# Editing an antibody against a DUF4254 domain-containing protein

A tryptophan stands out on a helical face of the target, a DUF4254 domain-containing protein, and both chains of the starting antibody Fv gather around its broad ring. Each round below makes one edit to the baseline, the best design so far, and compares the variant with it. All structures and outcomes are computed rather than measured, with each change in binding read from how a structure prediction model rates the variant's interface.

Target sequence: MNPTNATSGNDELEAAVSHLWREYEQAPFPAGLRGAERADIDLVLLDADIAGCVSTWLSRGGSLDDWRRGVLHRRITDLDRILPVLGAMDDAPYWQRLHRLSCLVSGVDPRPTK

Starting antibody: VH: QVQLQESGPGLVKPSETLSLTCTVSGFSIRNYEWHWVRQAPGKGLEWLGVINVSIGPYYNTPFTSRLTISVDTSKNQFSLKLSSVTAADTAVYYCARMSLLGEDHWGQGTLVTVSS VL: EIVLTQSPDFQSVTPKEKVTITCRASQSISNHLHWYQQKPDQSPKLLIKHASQSVSGIPSRFSGSGSGTDFTLTINSLEAEDAATYYCQQTFDTPYTFGQGTKLEIK

Structure prediction before any mutation:
Amino acid sequence: MNPTNATSGNDELEAAVSHLWREYEQAPFPAGLRGAERADIDLVLLDADIAGCVSTWLSRGGSLDDWRRGVLHRRITDLDRILPVLGAMDDAPYWQRLHRLSCLVSGVDPRPTK
Amino acid sequence: QVQLQESGPGLVKPSETLSLTCTVSGFSIRNYEWHWVRQAPGKGLEWLGVINVSIGPYYNTPFTSRLTISVDTSKNQFSLKLSSVTAADTAVYYCARMSLLGEDHWGQGTLVTVSS
Amino acid sequence: EIVLTQSPDFQSVTPKEKVTITCRASQSISNHLHWYQQKPDQSPKLLIKHASQSVSGIPSRFSGSGSGTDFTLTINSLEAEDAATYYCQQTFDTPYTFGQGTKLEIK
Repeated sequence: MNPTNATSGNDELEAAVSHLWREYEQAPFPAGLRGAERADIDLVLLDADIAGCVSTWLSRGGSLDDWRRGVLHRRITDLDRILPVLGAMDDAPYWQRLHRLSCLVSGVDPRPTK
Repeated sequence: QVQLQESGPGLVKPSETLSLTCTVSGFSIRNYEWHWVRQAPGKGLEWLGVINVSIGPYYNTPFTSRLTISVDTSKNQFSLKLSSVTAADTAVYYCARMSLLGEDHWGQGTLVTVSS
Repeated sequence: EIVLTQSPDFQSVTPKEKVTITCRASQSISNHLHWYQQKPDQSPKLLIKHASQSVSGIPSRFSGSGSGTDFTLTINSLEAEDAATYYCQQTFDTPYTFGQGTKLEIK
């Protein structure tokens, strides 16, 4: 549902994040990547940190504390570094969805990494 | 296998600065958040603060004027300095990486006694 | 700052009994409440994360429940090795805080 120019965009953002979050929860972590690193980033930790920030954002009604906001911004940078180096067996859609979630929650424009 | 180990003097004189270092192995200190917690003898756990390399430190309110937490990425270490100590600062000091994937990692703790 | 108040401060218990420890937060913290066990001369050990989620390597007799402001740690059949002090901790907002602790002793 799209808000009018005069209504809160926050309700639509929460709905979009919630929808994508349900898709994230239903997607299994790529089993071949447990214990793996890309660009010196531990992928399980990257996944967990972003999931923790997104779930907290939802539980707070669309906000993060200053500390988690900083964590999320760092992890978006980490995602930007790993996305170009993912191989064919690394489940790129899993990480692209996580990237979209993190950008929506932080308010950062989700641009492709170069 | 992430390991954390506190080090520093076990005895500090009143009014001086308590200084501790936590050495991290098995994990890069540039990732995630690093905490200091203390526990006075027979008392509960007290969260002192946290540091992240990209964000800087955050200190618990009673300590904002006396506490400094810093990082040395070249040595994979983070440190605590607590100025103007009194007997009330006698405690076991823990460094920790908390609440990550159901895996916490704590140092063994080091007792620091503030005594004349 | 979010204050966590545990109850009771101290409990003397018999093996095989069911034990409950409560933690009340001064404001809603959703499920961002964690339980720690600390034995004498040891570092704290995570038992339960996010109110009710299990932690690998922790015996199944430990469970957690609650949301918002009221949380409970349950030990369903106490064993002698469970004599320890238990702390709740919130990570909803900085500064992170611990409850004052609950000491369990074996009778």

Residues are numbered sequentially along each chain, not by an antibody scheme, and the target's tryptophan is W67.

## Round 1: heavy-chain L101T

Heavy-chain L101, in CDR-H3, rests against target A48. The edit substitutes threonine, which is shorter and more polar.

The calculation disfavors it, and the starting design remains the baseline. The variant cannot be placed reliably on the target, so its contacts are unknown. Leucine may supply the nonpolar reach needed to meet a side chain as small as alanine's.

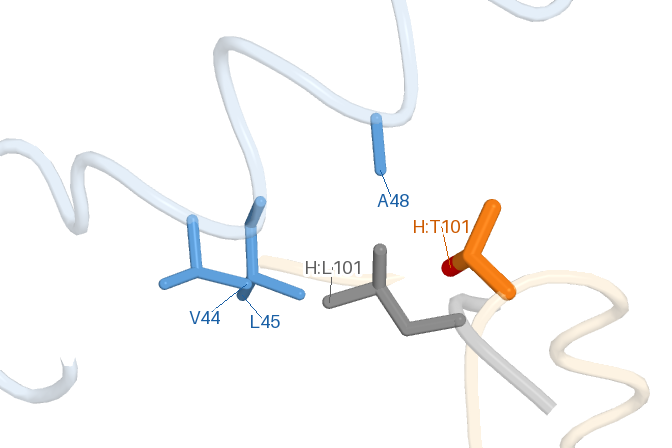
Heavy-chain L101T, with the old side chain in gray, the new one in orange, and target V44, L45 and A48 in blue. These views use one predicted model apiece and draw its polar contacts as dashes; the text goes by what most predictions agree on, which may be fewer bonds.

## Round 2: heavy-chain N31W

In CDR-H1, heavy-chain N31 only grazes target D40 and R74. Tryptophan offers far more surface and demands more room.

This edit is expected to hurt and is dropped. No dependable pose emerges to explain why, though a light contact need not mean there is space for a large ring.

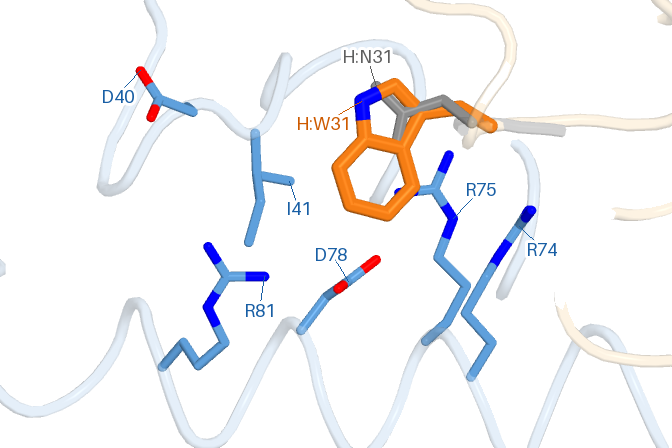
Heavy-chain N31W, with the variant laid onto the earlier design's pose, near target D40, I41, R74, R75, D78 and R81.

## Round 3: heavy-chain I55A

Heavy-chain I55, in CDR-H2, lies against target W67 and G70. Alanine trims its side chain to a methyl group.

The trim is disfavored, so isoleucine stays. The modelled complex is uncertain, but glycine leaves a helix surface open to close approach, and isoleucine plausibly covers that patch beside W67 as alanine cannot.

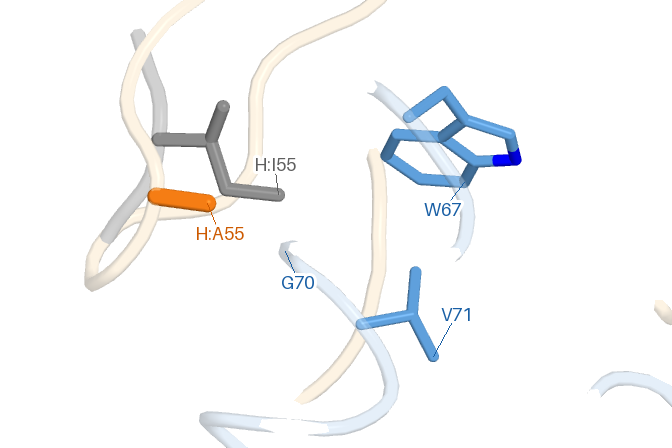
Heavy-chain I55A beside target W67, G70 and V71.

## Round 4: light-chain T91S

Light-chain T91, in CDR-L3, hydrogen-bonds to target R68 through its backbone. Serine keeps the hydroxyl and gives up a methyl group.

The change is expected to hurt, and threonine is retained. With no trustworthy pose, contacts cannot explain the result. Serine has the same backbone atoms, so threonine's branch may matter by shaping the loop.

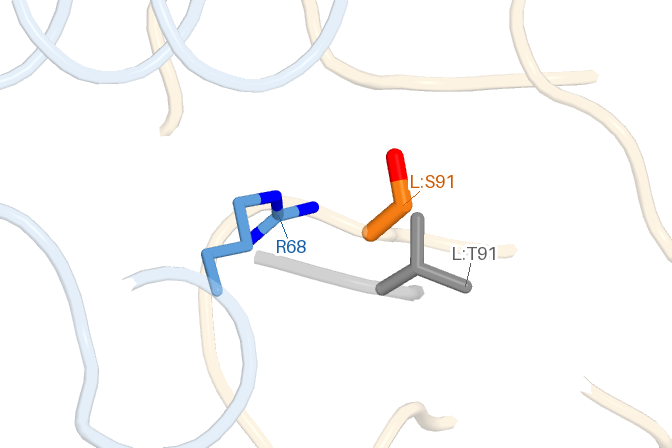
Light-chain T91S with target R68.

## Round 5: heavy-chain E33F

Heavy-chain E33, in CDR-H1, hydrogen-bonds to target W67 and touches both W67 and V71. Phenylalanine replaces the acid with a nonpolar ring.

The calculation disfavors the ring, leaving the baseline unchanged. It finds no convincing arrangement for the complex. Phenylalanine may be too bulky here, or its inability to make ordinary side-chain hydrogen bonds may count against it.

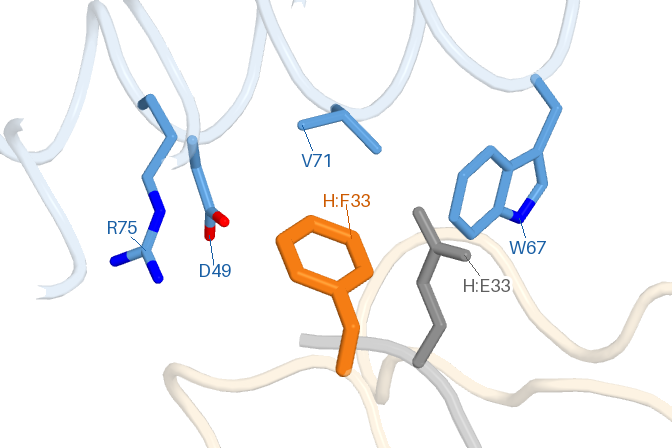
Heavy-chain E33F among target D49, W67, V71 and R75.

## Round 6: heavy-chain E33H

The same heavy-chain glutamate, bonded to target W67 and resting on V71, now becomes histidine, a smaller, polar ring.

Histidine is favored by the calculation and enters the baseline. It keeps the packing against W67 and V71, while its hydrogen bond goes to target D49 instead of W67. The likely advantage is that a compact hydrogen-bond donor replaces a negative charge near an aspartate, without giving up the nonpolar contact.

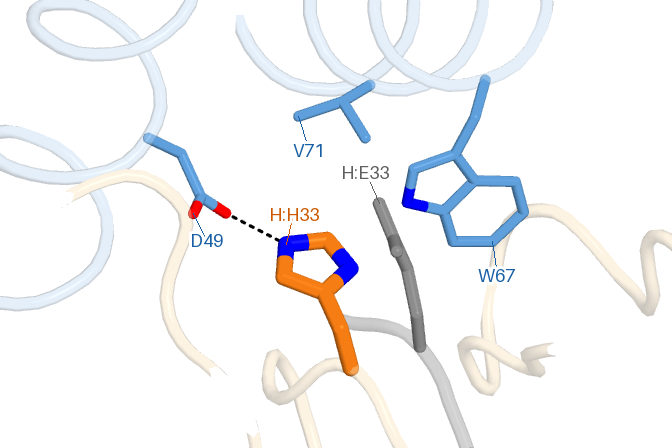
Heavy-chain E33H with target D49, W67 and V71.

## Round 7: light-chain F92L

In the current baseline, light-chain F92 of CDR-L3 leans on target R60 and makes a backbone hydrogen bond to it. Leucine is also hydrophobic, but smaller.

The edit is expected to help and is carried forward. L92 preserves the R60 contacts and adds a backbone hydrogen bond to target R68, while light-chain T94 gains a hydrogen bond to target D65. Since neither new bond involves the leucine side chain, it probably acts by letting the loop settle into a better position.

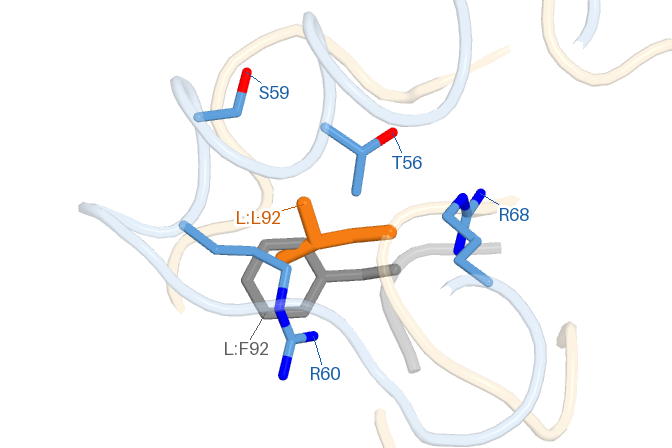
Light-chain F92L near target T56, S59, R60 and R68.

## Round 8: heavy-chain H33E

Heavy-chain H33 bonds to target D49 and sits against W67 and V71. This edit restores glutamate, now with light-chain L92 present.

The calculation strongly disfavors the reversal, and histidine stays. Glutamate touches W67 and recovers its hydrogen bond there, but loses V71 and places its charge close to D49. Repulsion between the acids is a likely cost.

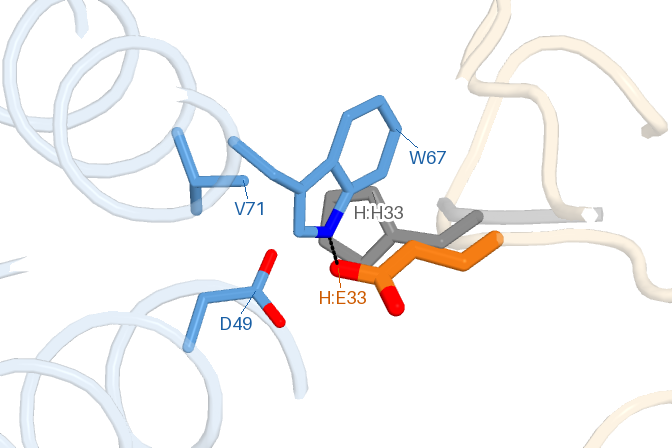
Heavy-chain H33E beside target D49, W67 and V71.

## Round 9: heavy-chain L100K

Heavy-chain L100, in CDR-H3, presses against target D49. Lysine brings a long, flexible side chain with a positive charge.

It is expected to hurt, so leucine is kept. The lysine forms no lasting contact with the target, even with the oppositely charged D49. A salt bridge needs suitable geometry, and this edit appears to surrender packing without gaining one.

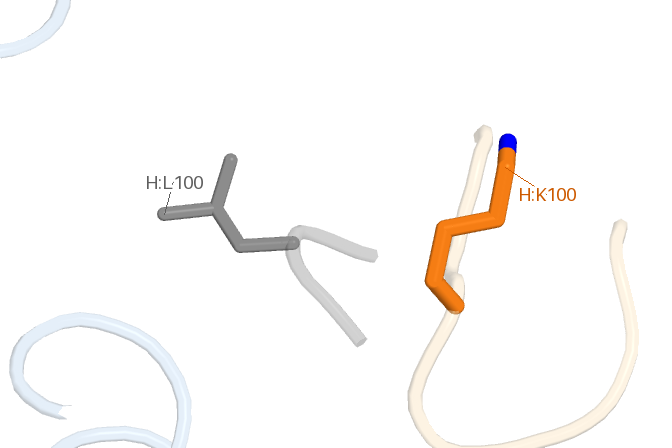
Heavy-chain L100K, with the old binder laid onto the new pose and no target residue close enough to be drawn.

## Round 10: light-chain L92E

Light-chain L92 lies along target R60, its backbone bonded to R60 and R68. Glutamate introduces a negative charge near these arginines.

This edit is heavily disfavored and is discarded. E92 forms a salt bridge with R60 and keeps the packing and backbone bond there, but loses the bond to R68. Light-chain D93 loses its own salt bridge to R60, light-chain T94 loses its bond to target D65, and light-chain H32 switches its hydrogen bond from target S59 to T56. The new charge pair seems to come at the expense of the surrounding network.

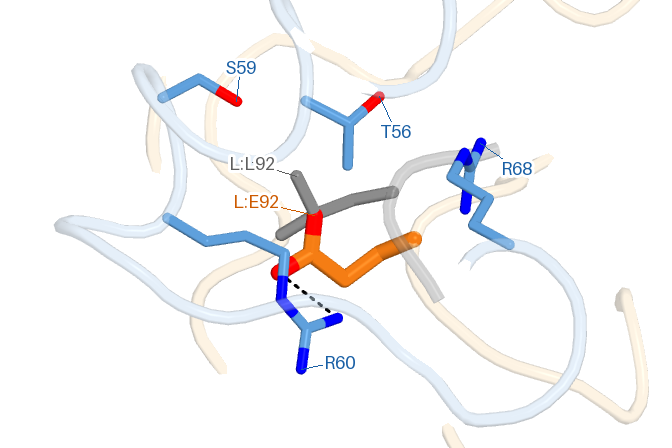
Light-chain L92E with target T56, S59, R60 and R68.

## Round 11: light-chain L92T

Light-chain L92, with its packing on target R60 and backbone bonds to R60 and R68, changes to the shorter threonine.

Threonine is expected to hurt considerably, and the baseline holds. Only the backbone bond to R60 survives at this position. Farther away, heavy-chain I55 leaves target G70, and light-chain S30 loses a hydrogen bond to target S59. Losses in both chains suggest that this position affects how the whole antibody sits.

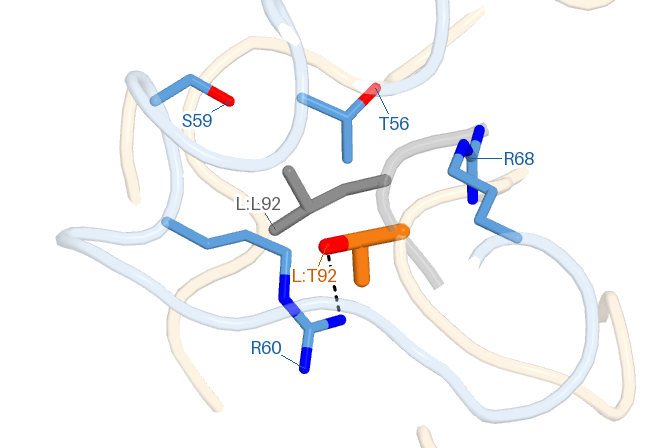
Light-chain L92T near target T56, S59, R60 and R68.

## Round 12: light-chain L92D

Aspartate, similar to leucine in shape but charged, takes the place of light-chain L92 at its contacts with target R60 and R68.

The calculation disfavors it, so leucine remains. D92 keeps the backbone bonds and trades packing on R60 for a salt bridge, while light-chain H32 again shifts its bond from target S59 to T56. Preserving more of the network may explain why aspartate costs less than glutamate, although neither acid matches leucine.

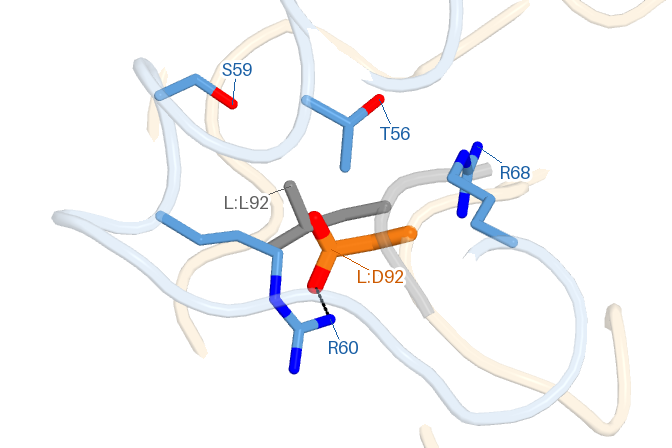
Light-chain L92D among target T56, S59, R60 and R68.

## Round 13: heavy-chain H33A

Alanine removes the ring of heavy-chain H33, which spans target D49, W67 and V71.

The removal is strongly disfavored and is not adopted. No reliable pose is available to inspect, but a methyl group can neither bond to D49 nor fill much space. Simply having no acid at this position appears insufficient.

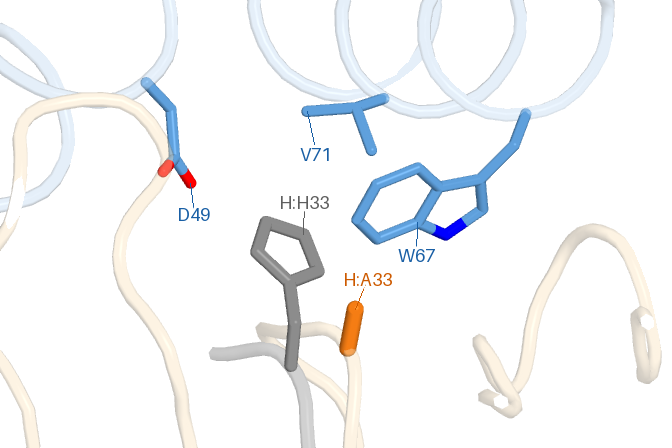
Heavy-chain H33A with target D49, W67 and V71.

## Round 14: heavy-chain H33Y

Heavy-chain H33, bonded to target D49 and nestled against W67 and V71, becomes tyrosine, a larger ring that can also donate a hydrogen bond.

This is expected to hurt a great deal, and histidine is retained. Yet tyrosine bonds to D49 and packs against D49, W67 and V71, so the contacts do not explain the loss. Together with the phenylalanine result, it hints that larger rings fit poorly.

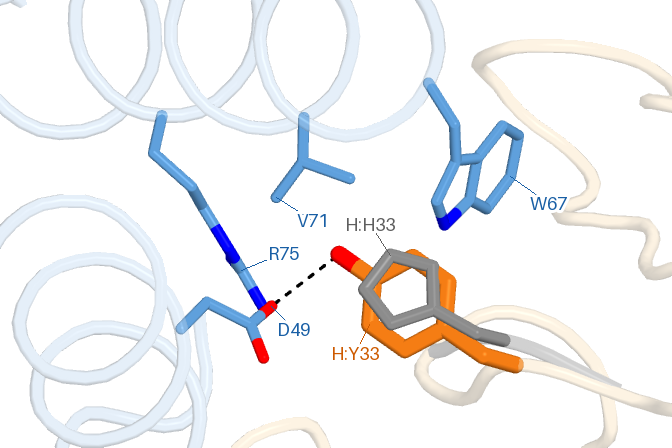
Heavy-chain H33Y beside target D49, W67, V71 and R75.

## Round 15: light-chain D93T

Light-chain D93, in CDR-L3, forms a salt bridge with target R60 but also lies near the negative charge of target D65. Threonine is polar and neutral.

The calculation is essentially indifferent, so the baseline keeps aspartate. T93 hydrogen-bonds to R60, and light-chain T94 gains a backbone bond to D65. That gain and the relief of repulsion may roughly offset the lost salt bridge.

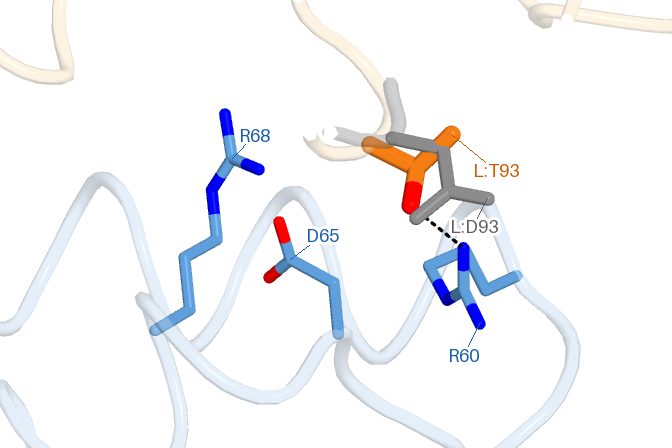
Light-chain D93T with target R60, D65 and R68.

## Round 16: light-chain D93Q

Light-chain D93, still paired with target R60 and close to D65, is replaced by glutamine, a longer neutral side chain.

The calculation favors glutamine, which joins the baseline. Q93 hydrogen-bonds to R60 and rests against D65, and light-chain T94 gains the backbone bond to D65. Threonine also removes the charge and allows these bonds, so glutamine's extra reach to D65 is the likeliest difference.

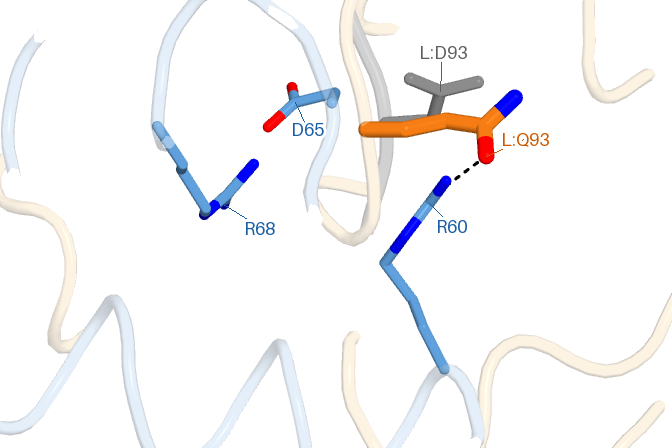
Light-chain D93Q near target R60, D65 and R68.

## Round 17: heavy-chain H33E

With light-chain Q93 in place, heavy-chain H33 bonds to target D49 and packs against D49, W67 and V71. The edit returns it to glutamate.

Once more, this is expected to hurt greatly, and it is set aside. E33 touches and bonds to W67 but sits near the like charge of D49, and light-chain S30 loses its packing on target S59. The light-chain edits apparently cannot compensate for the charge mismatch.

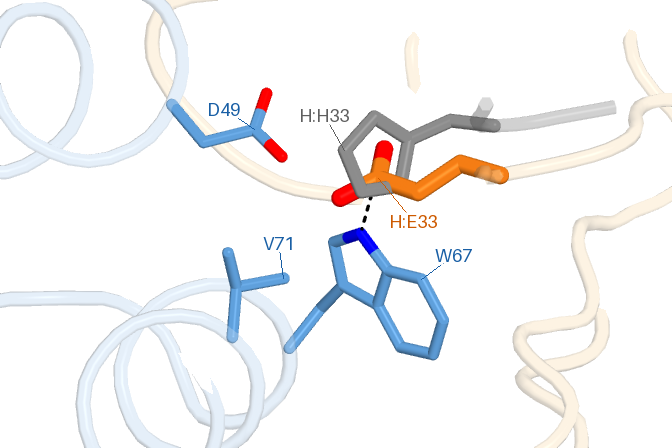
Heavy-chain H33E with target D49, W67 and V71.

## The design with heavy-chain E33H and light-chain F92L and D93Q

The best design carries these three edits. The calculation strongly favors it over the start and models its interface with confidence.

Final antibody: VH: QVQLQESGPGLVKPSETLSLTCTVSGFSIRNYHWHWVRQAPGKGLEWLGVINVSIGPYYNTPFTSRLTISVDTSKNQFSLKLSSVTAADTAVYYCARMSLLGEDHWGQGTLVTVSS VL: EIVLTQSPDFQSVTPKEKVTITCRASQSISNHLHWYQQKPDQSPKLLIKHASQSVSGIPSRFSGSGSGTDFTLTINSLEAEDAATYYCQQTLQTPYTFGQGTKLEIK

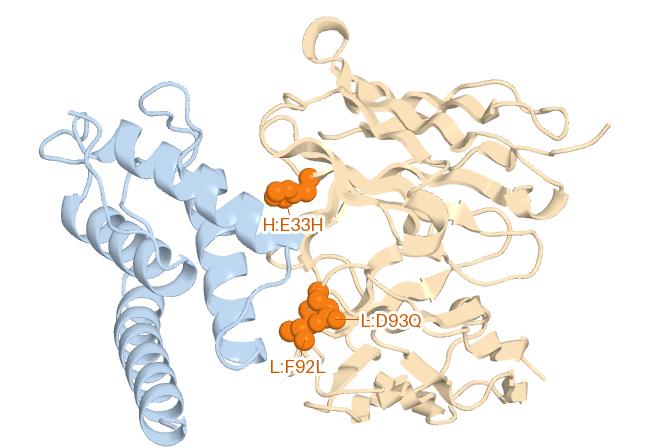
The whole final complex, with the target in pale blue, the binder in pale orange, and side chains that differ from the start as orange spheres.

## What this target wants from a binder

The predictions favor close packing around target W67, supplied by heavy-chain H33, V50, N52, I55 and Y58 and light-chain T94. At heavy-chain position 33 they prefer histidine, a compact ring that also hydrogen-bonds to target D49, over an acid, alanine or a larger aromatic. They also favor keeping the sizeable aliphatic side chains of heavy-chain I55, L100 and L101, with L100 against target D49 and L101 over A48 and A51.

At the charged patch of target R60, D65 and R68, the predictions favor a CDR-L3 that hydrogen-bonds through its backbone as well as its side chains. The preferred light-chain residues are threonine at 91, the medium-sized, nonpolar leucine at 92 and the long, neutral glutamine at 93. Light-chain T94 and Y96 add bonds to target D65 and R68, respectively, and light-chain S30 and H32 bond to target S59.

The calculation argues against tryptophan at heavy-chain 31, and against adding a charge merely because its opposite is nearby. Lysine at heavy-chain 100 finds no steady partner, and acids at light-chain 92 are expected to hurt even when their salt bridges form.